The starting design is an antibody Fv facing 30S ribosomal protein S20 from Rubrivirga, a component of the small ribosomal subunit. All structures and outcomes here are computed predictions, with no experimental check.

Target sequence: MPQHKSAAKRVRQDAKRRLRNRYQKVRLRTLVKEIQSETDPADAQAKLNAAKAQIDRLAGRRVVHPNTAARVKSQLERHVQTLG

Starting design: VH: QVQLQESGPGLVKPSETLSLTCTVSGGSLSPLGKLWGWIRQPPGKGLEWIGSIFATGSTTYNPSLKSRVTISVDTSKNQFSLKMNSMTAADTAVYYCAREGFGGLDSDSGVTFDPFAYWGQGTLVTVSS VL: QSALTQPPSVSGAPGQRVAISCTGSSANIGDSDDVHWYQQLPRTAPKLLIYGNSKRPSGVPDRFSGSQSGTSASLVITGLQPEDEADYFCQSVDISTESLVFGTGTKVTVL

This is the structural model for those sequences.
Amino acid sequence: MPQHKSAAKRVRQDAKRRLRNRYQKVRLRTLVKEIQSETDPADAQAKLNAAKAQIDRLAGRRVVHPNTAARVKSQLERHVQTLG
Amino acid sequence: QVQLQESGPGLVKPSETLSLTCTVSGGSLSPLGKLWGWIRQPPGKGLEWIGSIFATGSTTYNPSLKSRVTISVDTSKNQFSLKMNSMTAADTAVYYCAREGFGGLDSDSGVTFDPFAYWGQGTLVTVSS
Amino acid sequence: QSALTQPPSVSGAPGQRVAISCTGSSANIGDSDDVHWYQQLPRTAPKLLIYGNSKRPSGVPDRFSGSQSGTSASLVITGLQPEDEADYFCQSVDISTESLVFGTGTKVTVL
């Protein structure tokens, strides 16, 4: 039955998406923590520049809400500014 | 270039605990969001994933090994480690550390789950009385 | 349950084509799942050969190609060279166990 095949495919696709999103959310938390713990202004700025692209990709793929992505970027920008 | 090197004892007695360390050189253990892994290969056999860790300490483990495995990270020494309890002869293997290759996000590469692109040379661990 | 099945060995003469199958289940190899392939030369660590079913890292010759269909993947070597004599492993993610799974391995012999 076509309906049974579609339901089974959707369940597998949802499970894959959940596992991928779990990994990507951990990566986001890792990015945030690495920048917040960096004390050298030049290194922190370099990490921030790389992280913005990655955060935007997560928002574009709807792994995180665009408002969350914007807030996280703003928080990191302010943190890096306090270093120098 | 990122280079990985396993270190630890080559011989472990049955029921004892294996402790291995992977030292990272030519790069930082704390690159943005990279996954670091342990994989083993019994002599003449295939590869088995043991577990993985982010620099933040977040881990995932092979469910069949999870009850006796701990992976940890020491960013100040640029190292991550494997601890495996209750070793038996079946645990005799070459143990590899590795790092994922492509940044870990679905980037321009188009992959959902990144491969391990950087591997240590491996260290043989024999479990023998 | 979680291992991917590969033939134990395949062989070919220099210049010939060989193919290595990698068979799994819907929980690991399926449509749009990423299958990776590793080459392991004797007494060395594995080396990434193919990723994302069919993509080659920089430095891997175009005589190595990969494909995926249904619950199976395939690695093809054309123009077989003596240095291709190695073990080859496929790898996928198994969503039912949330773990990385490797194939049983295939030894390629160059005659």
């Amino acid at each position: 039955m076509p309906q049974h095949k579609s339901a089974a495919k959707r369940v597998r696709q949802d499970a894959k998406r959940r596992l991928r999103n779990r990994y990507q959310k951990v990566r986001l938390r890792t990015l945030v923590k690495e920048i917040q713990s960096e004390t050298d202004p030049a290194d922190a700025q370099a990490k921030l520049n790389a992280a913005k692209a990655q955060i935007d990709r997560l928002a574009g793929r709807r792994v995180v809400h665009p408002n969350t992505a914007a807030r996280v970027k703003s928080q990191l920008e302010r943190h890096v500014q306090t270093l120098g | 270039q990122v280079q990985l090197q396993e270190s630890g004892p080559g011989l472990v007695k049955p029921s004892e605990t294996l402790s291995l360390t992977c030292t990272v050189s030519g790069g930082s253990l704390s690159p943005l969001g990279k996954l670091w892994g342990w994989i083993r290969q019994p002599p003449g056999k295939g590869l088995e994933w043991i577990g993985s860790i982010f620099a933040t300490g977040s881990t995932t483990y092979n469910p069949s090994l999870k009850s006796r495995v701990t992976i940890s990270v020491d960013t100040s020494k640029n190292q991550f480690s494997l601890k495996m309890n209750s070793m038996t002869a079946a645990d005799t293997a070459v143990y590899y550390c590795a790092r994922e290759g492509f940044g870990g996000l679905d980037s321009d590469s188009g992959v959902t789950f990144d491969p391990f692109a950087y591997w240590g040379q491996g260290t043989l661990v024999t479990v023998s009385s | 349950q979680s291992a991917l099945t590969q033939p134990p060995s395949v062989s070919g003469a220099p210049g010939q084509r060989v193919a290595i199958s990698c068979t799994g289940s819907s929980a690991n190899i399926g449509d749009s799942d990423d299958v990776h392939w590793y080459q392991q030369l004797p007494r060395t660590a594995p080396k990434l050969l193919i990723y994302g079913n069919s993509k080659r890292p920089s430095g891997v010759p175009d005589r190595f190609s990969g494909s995926q269909s249904g619950t199976s993947a395939s690695l093809v070597i054309t123009g077989l060279q003596p240095e291709d004599e190695a073990d080859y492993f496929c790898q996928s993610v198994d969503i039912s166990t949330e773990s990385l799974v490797f194939g049983t391995g295939t030894k390629v012999t160059v005659l």

Numbering runs sequentially along each chain rather than by an antibody scheme. Binder residues are marked VH or VL, and unmarked residues belong to the target.

The Fv sits on a helical surface rich in lysine and arginine. In CDR-H1, VH L32 rests against L31, K47 and A50, and the backbone of VH G33 hydrogen-bonds to R27. In CDR-H2, VH F54 covers V26 and R27, while VH T56 and VH T60 hydrogen-bond to T30 and Y23, respectively. CDR-H3 pairs VH E100 with R27 and lays VH F113 against L19 and R20. VL I95 lies against R12 and K16, flanked by salt bridges from VL D33 to K16 and VL E98 to R22.

Each step is compared with the best design so far, called the working design.

## Step 1: VH A55S/T56S

After VH A55S/T56S in CDR-H2, does the binder hold the target more or less avidly?

Result: Far more avidly, the prediction says. Both mutations enter the working design.

VH A55 only grazes E34, whereas serine offers its carboxylate a hydrogen bond. VH S56 keeps the threonine's bond to T30 but stops packing against K33. Elsewhere, VH T112 and VL S32 gain contact with K16. The bond to E34 is a plausible contributor, though neither mutation is tested alone.

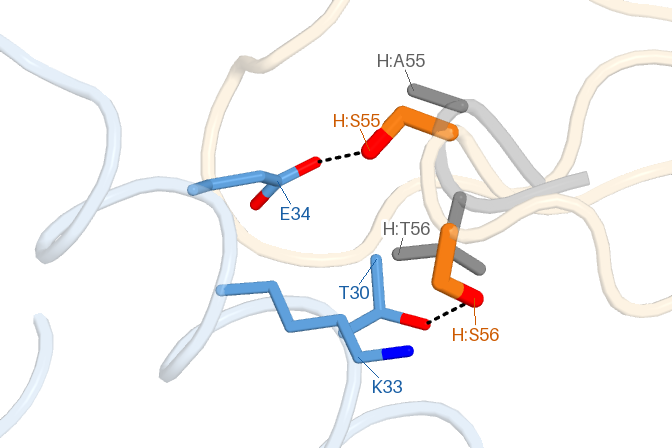
VH A55S/T56S beside T30, K33 and E34, with old side chains gray, new ones orange and target residues blue. These views use one predicted model apiece and draw its polar contacts as dashes; only those that persist from model to model count as bonds in the text.

## Step 2: VL I95Q

Does VL I95Q in CDR-L3 favour binding or disfavour it?

Result: It strongly disfavours predicted binding and is dropped.

VL I95 packs against K16, whose long hydrocarbon stem can suit a nonpolar neighbour. The glutamine variant yields no reliable pose, so its contacts cannot be read. A polar amide may be a poor substitute for that branched, greasy surface.

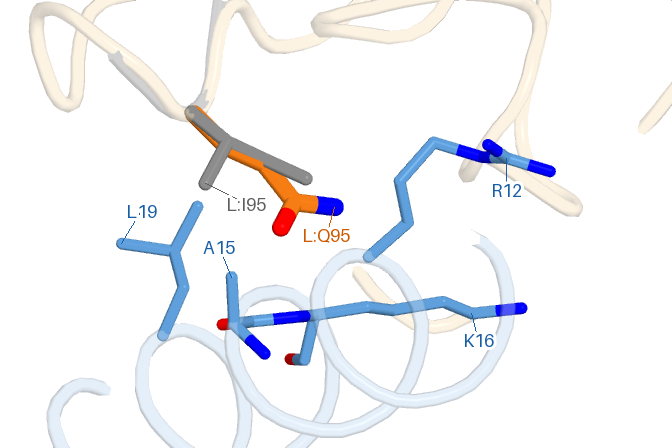
VL I95Q with R12, A15, K16 and L19.

## Step 3: VH L32F/G33S

Is VH L32F/G33S in CDR-H1 likely to make the binder stickier toward the target?

Result: No, likely less sticky. The pair is discarded.

VH L32 nestles against L31, I35, K47 and A50, but phenylalanine merely brushes E34. VH S33 keeps the backbone bond to R27 and packs against it, yet both positions lose their backbone bonds to E34. The hydrogen bond from VH T60 to Y23 also goes. The larger side chains may unseat the loop, though the blame cannot be divided.

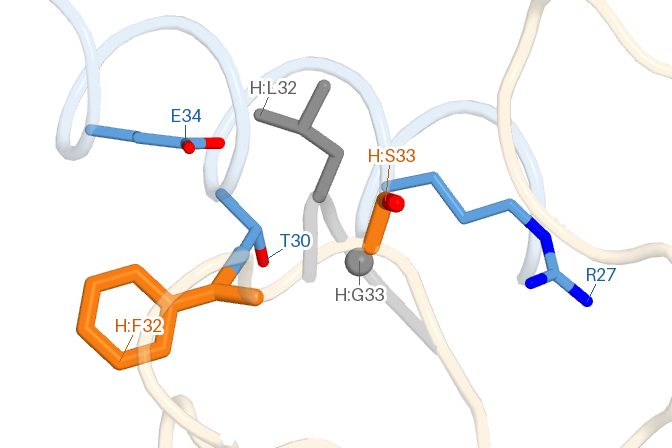
VH L32F/G33S near R27, T30 and E34, with the old binder laid onto the new pose.

## Step 4: VH G104N/D108E

Can the VH G104N/D108E variant of CDR-H3 out-bind the working design?

Result: No, it is predicted to roughly tie, and is not kept.

VH G104 skims Q24 and R27, and asparagine finds no lasting partner. The longer VH E108 forms salt bridges with R57 and R61, which aspartate hardly reaches. The charges match, but exposed salt bridges may gain little over contact with water.

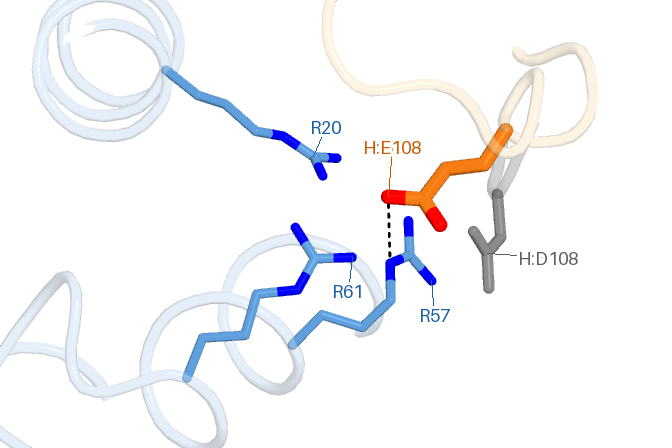
VH D108E near R20, R57 and R61, with the old binder laid onto the new pose.

## Step 5: VH G33A

Does VH G33A in CDR-H1 hurt or help binding?

Result: It helps predicted binding and joins the working design.

Alanine preserves the backbone bonds to R27 and E34 and adds packing against R27, T30 and L31. As the only mutation, it earns the credit. Its methyl group probably fills a small gap and may steady the loop. Serine here came with VH L32F, so the two cannot be compared cleanly.

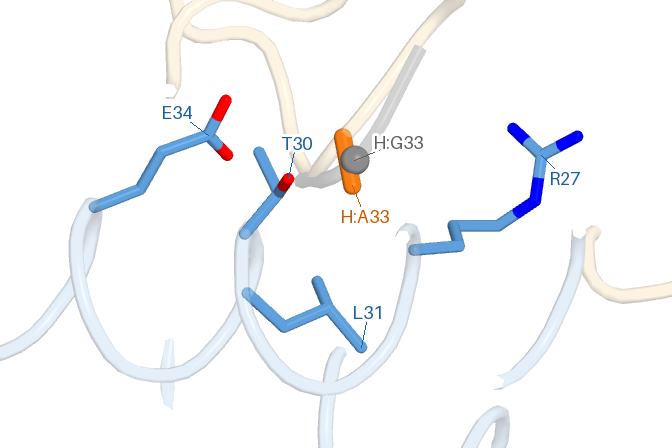
VH G33A among R27, T30, L31 and E34.

## Step 6: VH S107Y/VL S32T

Can you tell whether VH S107Y/VL S32T damages the interface?

Result: It seems not to, as predicted binding holds about level. Neither mutation is kept.

In CDR-H3, tyrosine trades the backbone bond from VH S107 to R61 for packing against R57 and R61, a natural pairing for an aromatic ring. In CDR-L1, VL T32 retains the backbone bond to K16. These look like even exchanges.

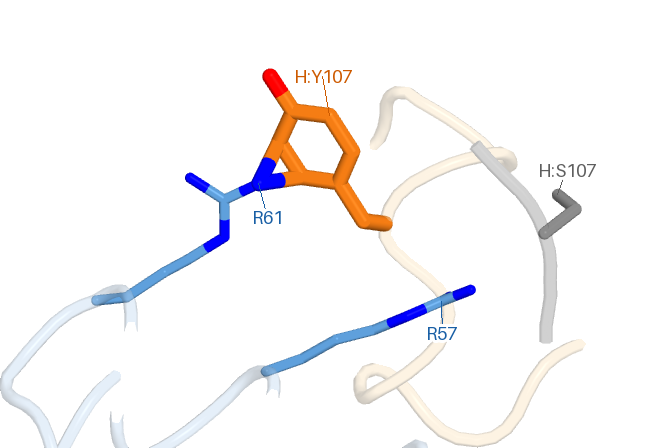
VH S107Y beside R57 and R61, with the old binder laid onto the new pose.

## Step 7: VH L105K/S107T

After VH L105K/S107T in CDR-H3, does the binder hold the target more or less avidly?

Result: Apparently neither; computed binding looks unchanged, and the working design stays.

VH L105 lightly touches Q54 and R57, while lysine makes no stable contact, understandably beside a basic patch. VH T107 loses the backbone bond to R61 and just grazes R57. This stretch of the loop appears to contribute little.

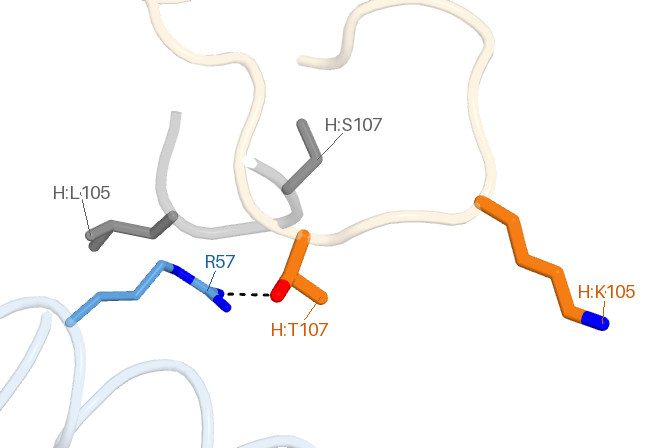
VH L105K/S107T near R57, with the old binder laid onto the new pose.

## Step 8: VL S26Q/D33W

Does VL S26Q/D33W in CDR-L1 favour binding or disfavour it?

Result: Neither, by the prediction, so the pair is set aside.

VL Q26 adds a hydrogen bond to the existing contact with R12. Tryptophan gives up the salt bridge from VL D33 to K16 and spreads over K16, L19 and R20, while VH F113 loses touch with R20. The new contacts may simply offset those lost.

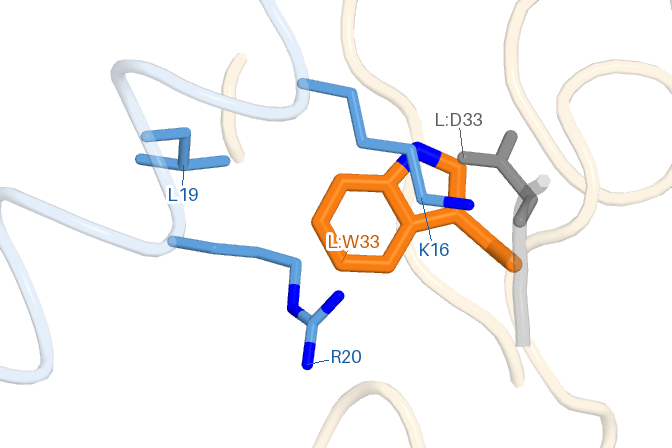
VL D33W against K16, L19 and R20.

## Step 9: VH D108N/F113L

Is VH D108N/F113L in CDR-H3 likely to make the binder stickier?

Result: No, likely about the same. It is not adopted.

Neutral VH N108 loses the aspartate's salt bridge to R57. VH F113 lies against K16, L19 and R20, whereas leucine settles against Y23, as does VH L35. A different arrangement of nonpolar contacts seems to serve equally well.

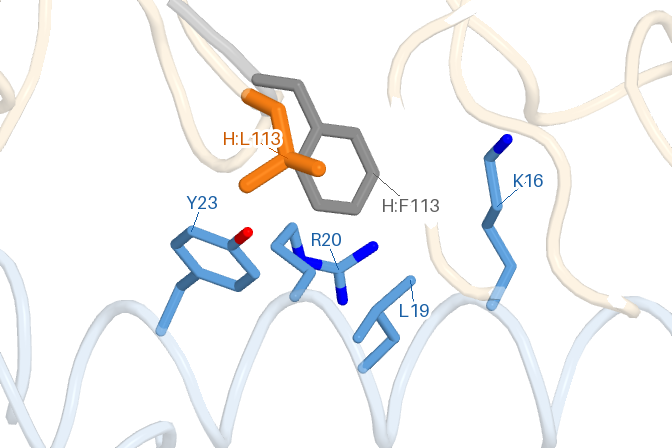
VH F113L with K16, L19, R20 and Y23.

## Step 10: VH P31A/VL S32D

Can the VH P31A/VL S32D variant out-bind the working design?

Result: Yes, it is predicted to. Both mutations are carried forward.

In CDR-H1, VH P31 grazes E34, and alanine grazes E34 and K47. VL D32 makes the same backbone bond to K16 as serine. VH L32 even loses its packing against L31, K47 and A50, so the contacts do not explain the gain. Removing proline may relax the loop, or the added negative charge may suit the basic target.

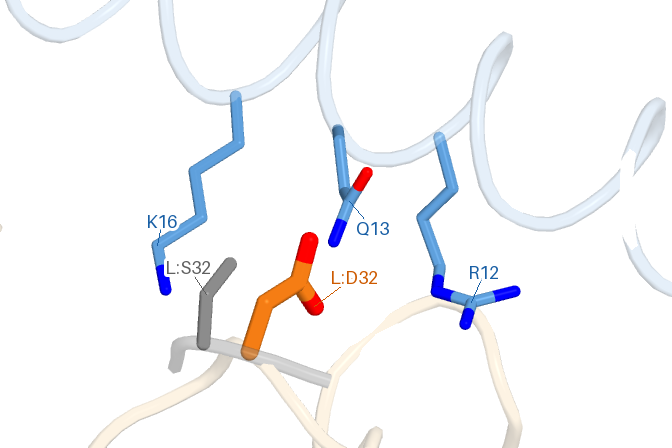
VL S32D near R12, Q13 and K16.

## Step 11: VH F54Y/E100A

Does VH F54Y/E100A hurt or help binding?

Result: It hurts predicted binding and is left behind.

VH F54 packs against Y23, V26, R27 and T30. Tyrosine loses Y23, as does the hydrogen bond from VH T60. In CDR-H3, VH A100 cannot replace the glutamate's salt bridge to R27, and the like-charged VH K34 now sits close to that arginine. Either mutation could be responsible.

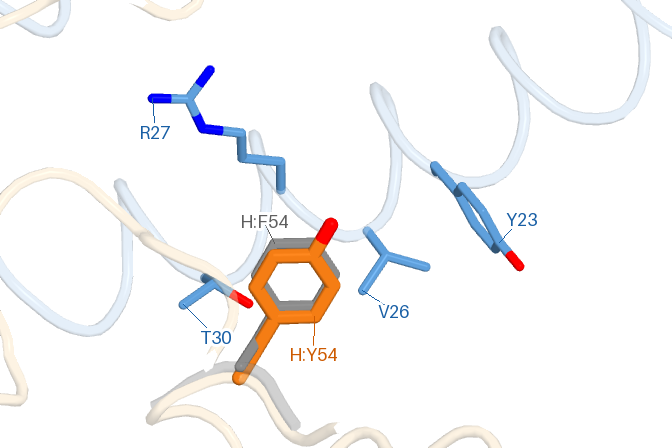
VH F54Y among Y23, V26, R27 and T30.

## Step 12: VH D108S/VL D32S

Would you expect VH D108S/VL D32S to damage the interface?

Result: No, binding likely holds about steady. The working design is unchanged.

VH D108 packs against R57 and forms a salt bridge with R61, and serine does neither. VL S32 only brushes K16, without the backbone bond. Losing both charges at so little cost hints that VH P31A mattered more in step 10, without isolating it.

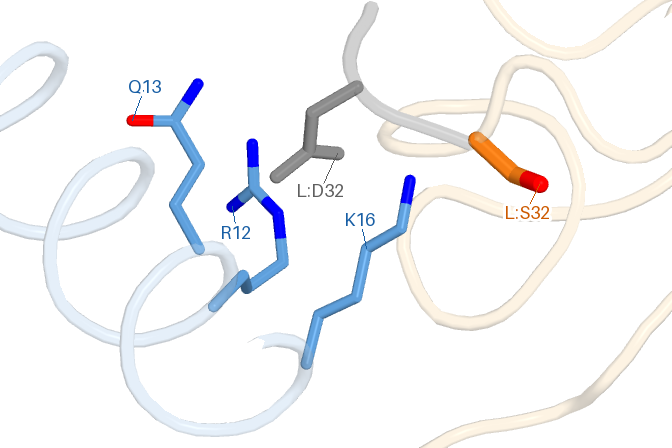
VL D32S near R12, Q13 and K16.

## Step 13: VH V111Y/VL D31N

After VH V111Y/VL D31N, does the binder hold the target more or less avidly?

Result: Neither, it appears; predicted binding is similar, and the pair is not retained.

In CDR-H3, VH Y111 skims R20 just as valine does. In CDR-L1, VL D31 hardly touches K9, whereas asparagine hydrogen-bonds with R12, Q13 and K16. Meanwhile VH T112 shifts from K16 to L19, and VH F113 leaves R20. These losses may cancel the new bonds.

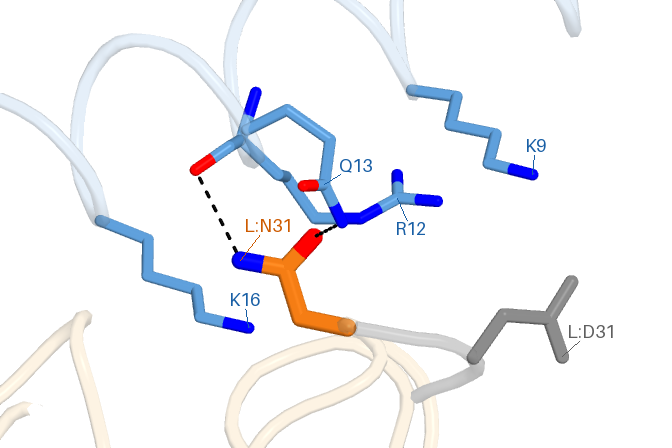
VL D31N with K9, R12, Q13 and K16, with the old binder laid onto the new pose.

## Step 14: VH F54Y/S56Q

Does VH F54Y/S56Q in CDR-H2 favour binding or disfavour it?

Result: It disfavours predicted binding by a wide margin and is dropped.

VH Q56 still hydrogen-bonds to T30 but swaps the backbone bond to K33 for side-chain packing. As in step 11, VH Y54 and VH T60 lose their grip on Y23. The repetition casts suspicion on the tyrosine's hydroxyl, although VH F54Y is never tried alone and the longer glutamine may add to the harm.

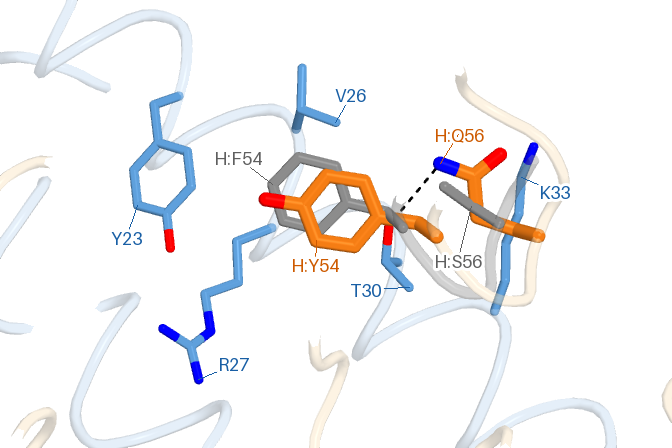
VH F54Y/S56Q with Y23, V26, R27, T30 and K33.

## Step 15: VH T112Y

Is VH T112Y in CDR-H3 likely to make the binder stickier?

Result: No, likely unchanged, so threonine stays.

Both residues pack against K16 and R20, and VL D31 picks up a contact with K9. The ring finds no new partner, suggesting that there is room here but little reward for filling it.

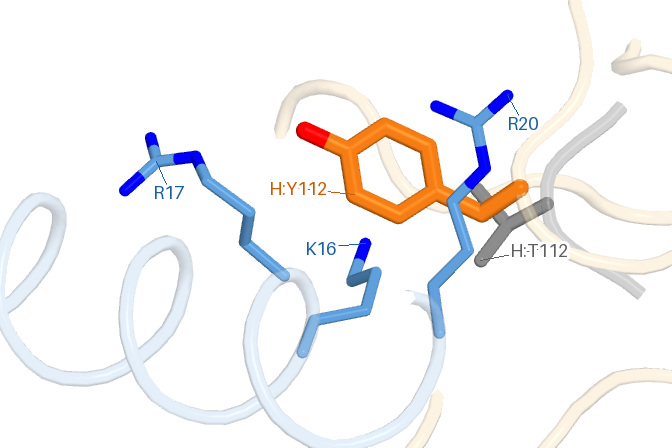
VH T112Y beside K16, R17 and R20.

## What the target wants

The best design overall comes from step 10 and carries VH P31A/G33A/A55S/T56S with VL S32D. Its modelled interface is confident, and it is predicted to bind far better than the starting design.

Final design: VH: QVQLQESGPGLVKPSETLSLTCTVSGGSLSALAKLWGWIRQPPGKGLEWIGSIFSSGSTTYNPSLKSRVTISVDTSKNQFSLKMNSMTAADTAVYYCAREGFGGLDSDSGVTFDPFAYWGQGTLVTVSS VL: QSALTQPPSVSGAPGQRVAISCTGSSANIGDDDDVHWYQQLPRTAPKLLIYGNSKRPSGVPDRFSGSQSGTSASLVITGLQPEDEADYFCQSVDISTESLVFGTGTKVTVL

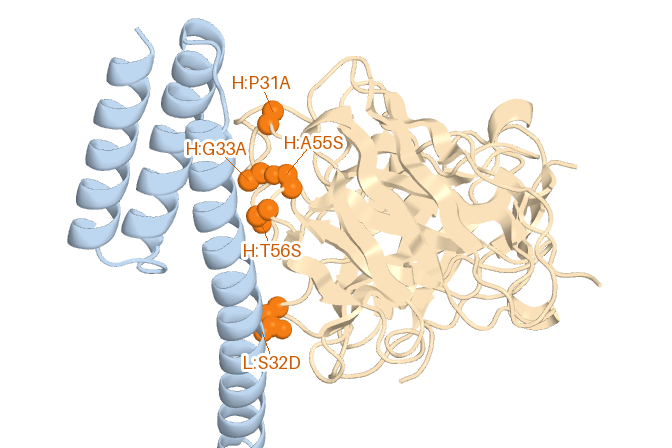
The final complex, with the target pale blue, the binder pale orange and side chains that differ from the start as orange spheres.

The predictions favour a close fit along the helix from Y23 to E34. That means a methyl group at VH 33, small hydroxyl side chains at VH 55 and 56 facing E34 and T30, and phenylalanine at VH 54. They also favour keeping VH E100 paired with R27 and VH T60 bonded to Y23, a bond lost in steps 3, 11 and 14. Near K16, they favour nonpolar isoleucine at VL 95. VH A31 and VL D32 are favoured as a pair, for uncertain reasons.

They argue against glutamine at VL 95, the bulkier VH L32F/G33S pair, and VH F54Y in either combination tried. The mutations tested across VH 104–113, and most in CDR-L1, leave predicted binding about level, so extra rings, salt bridges or hydrogen bonds there offer little expected gain.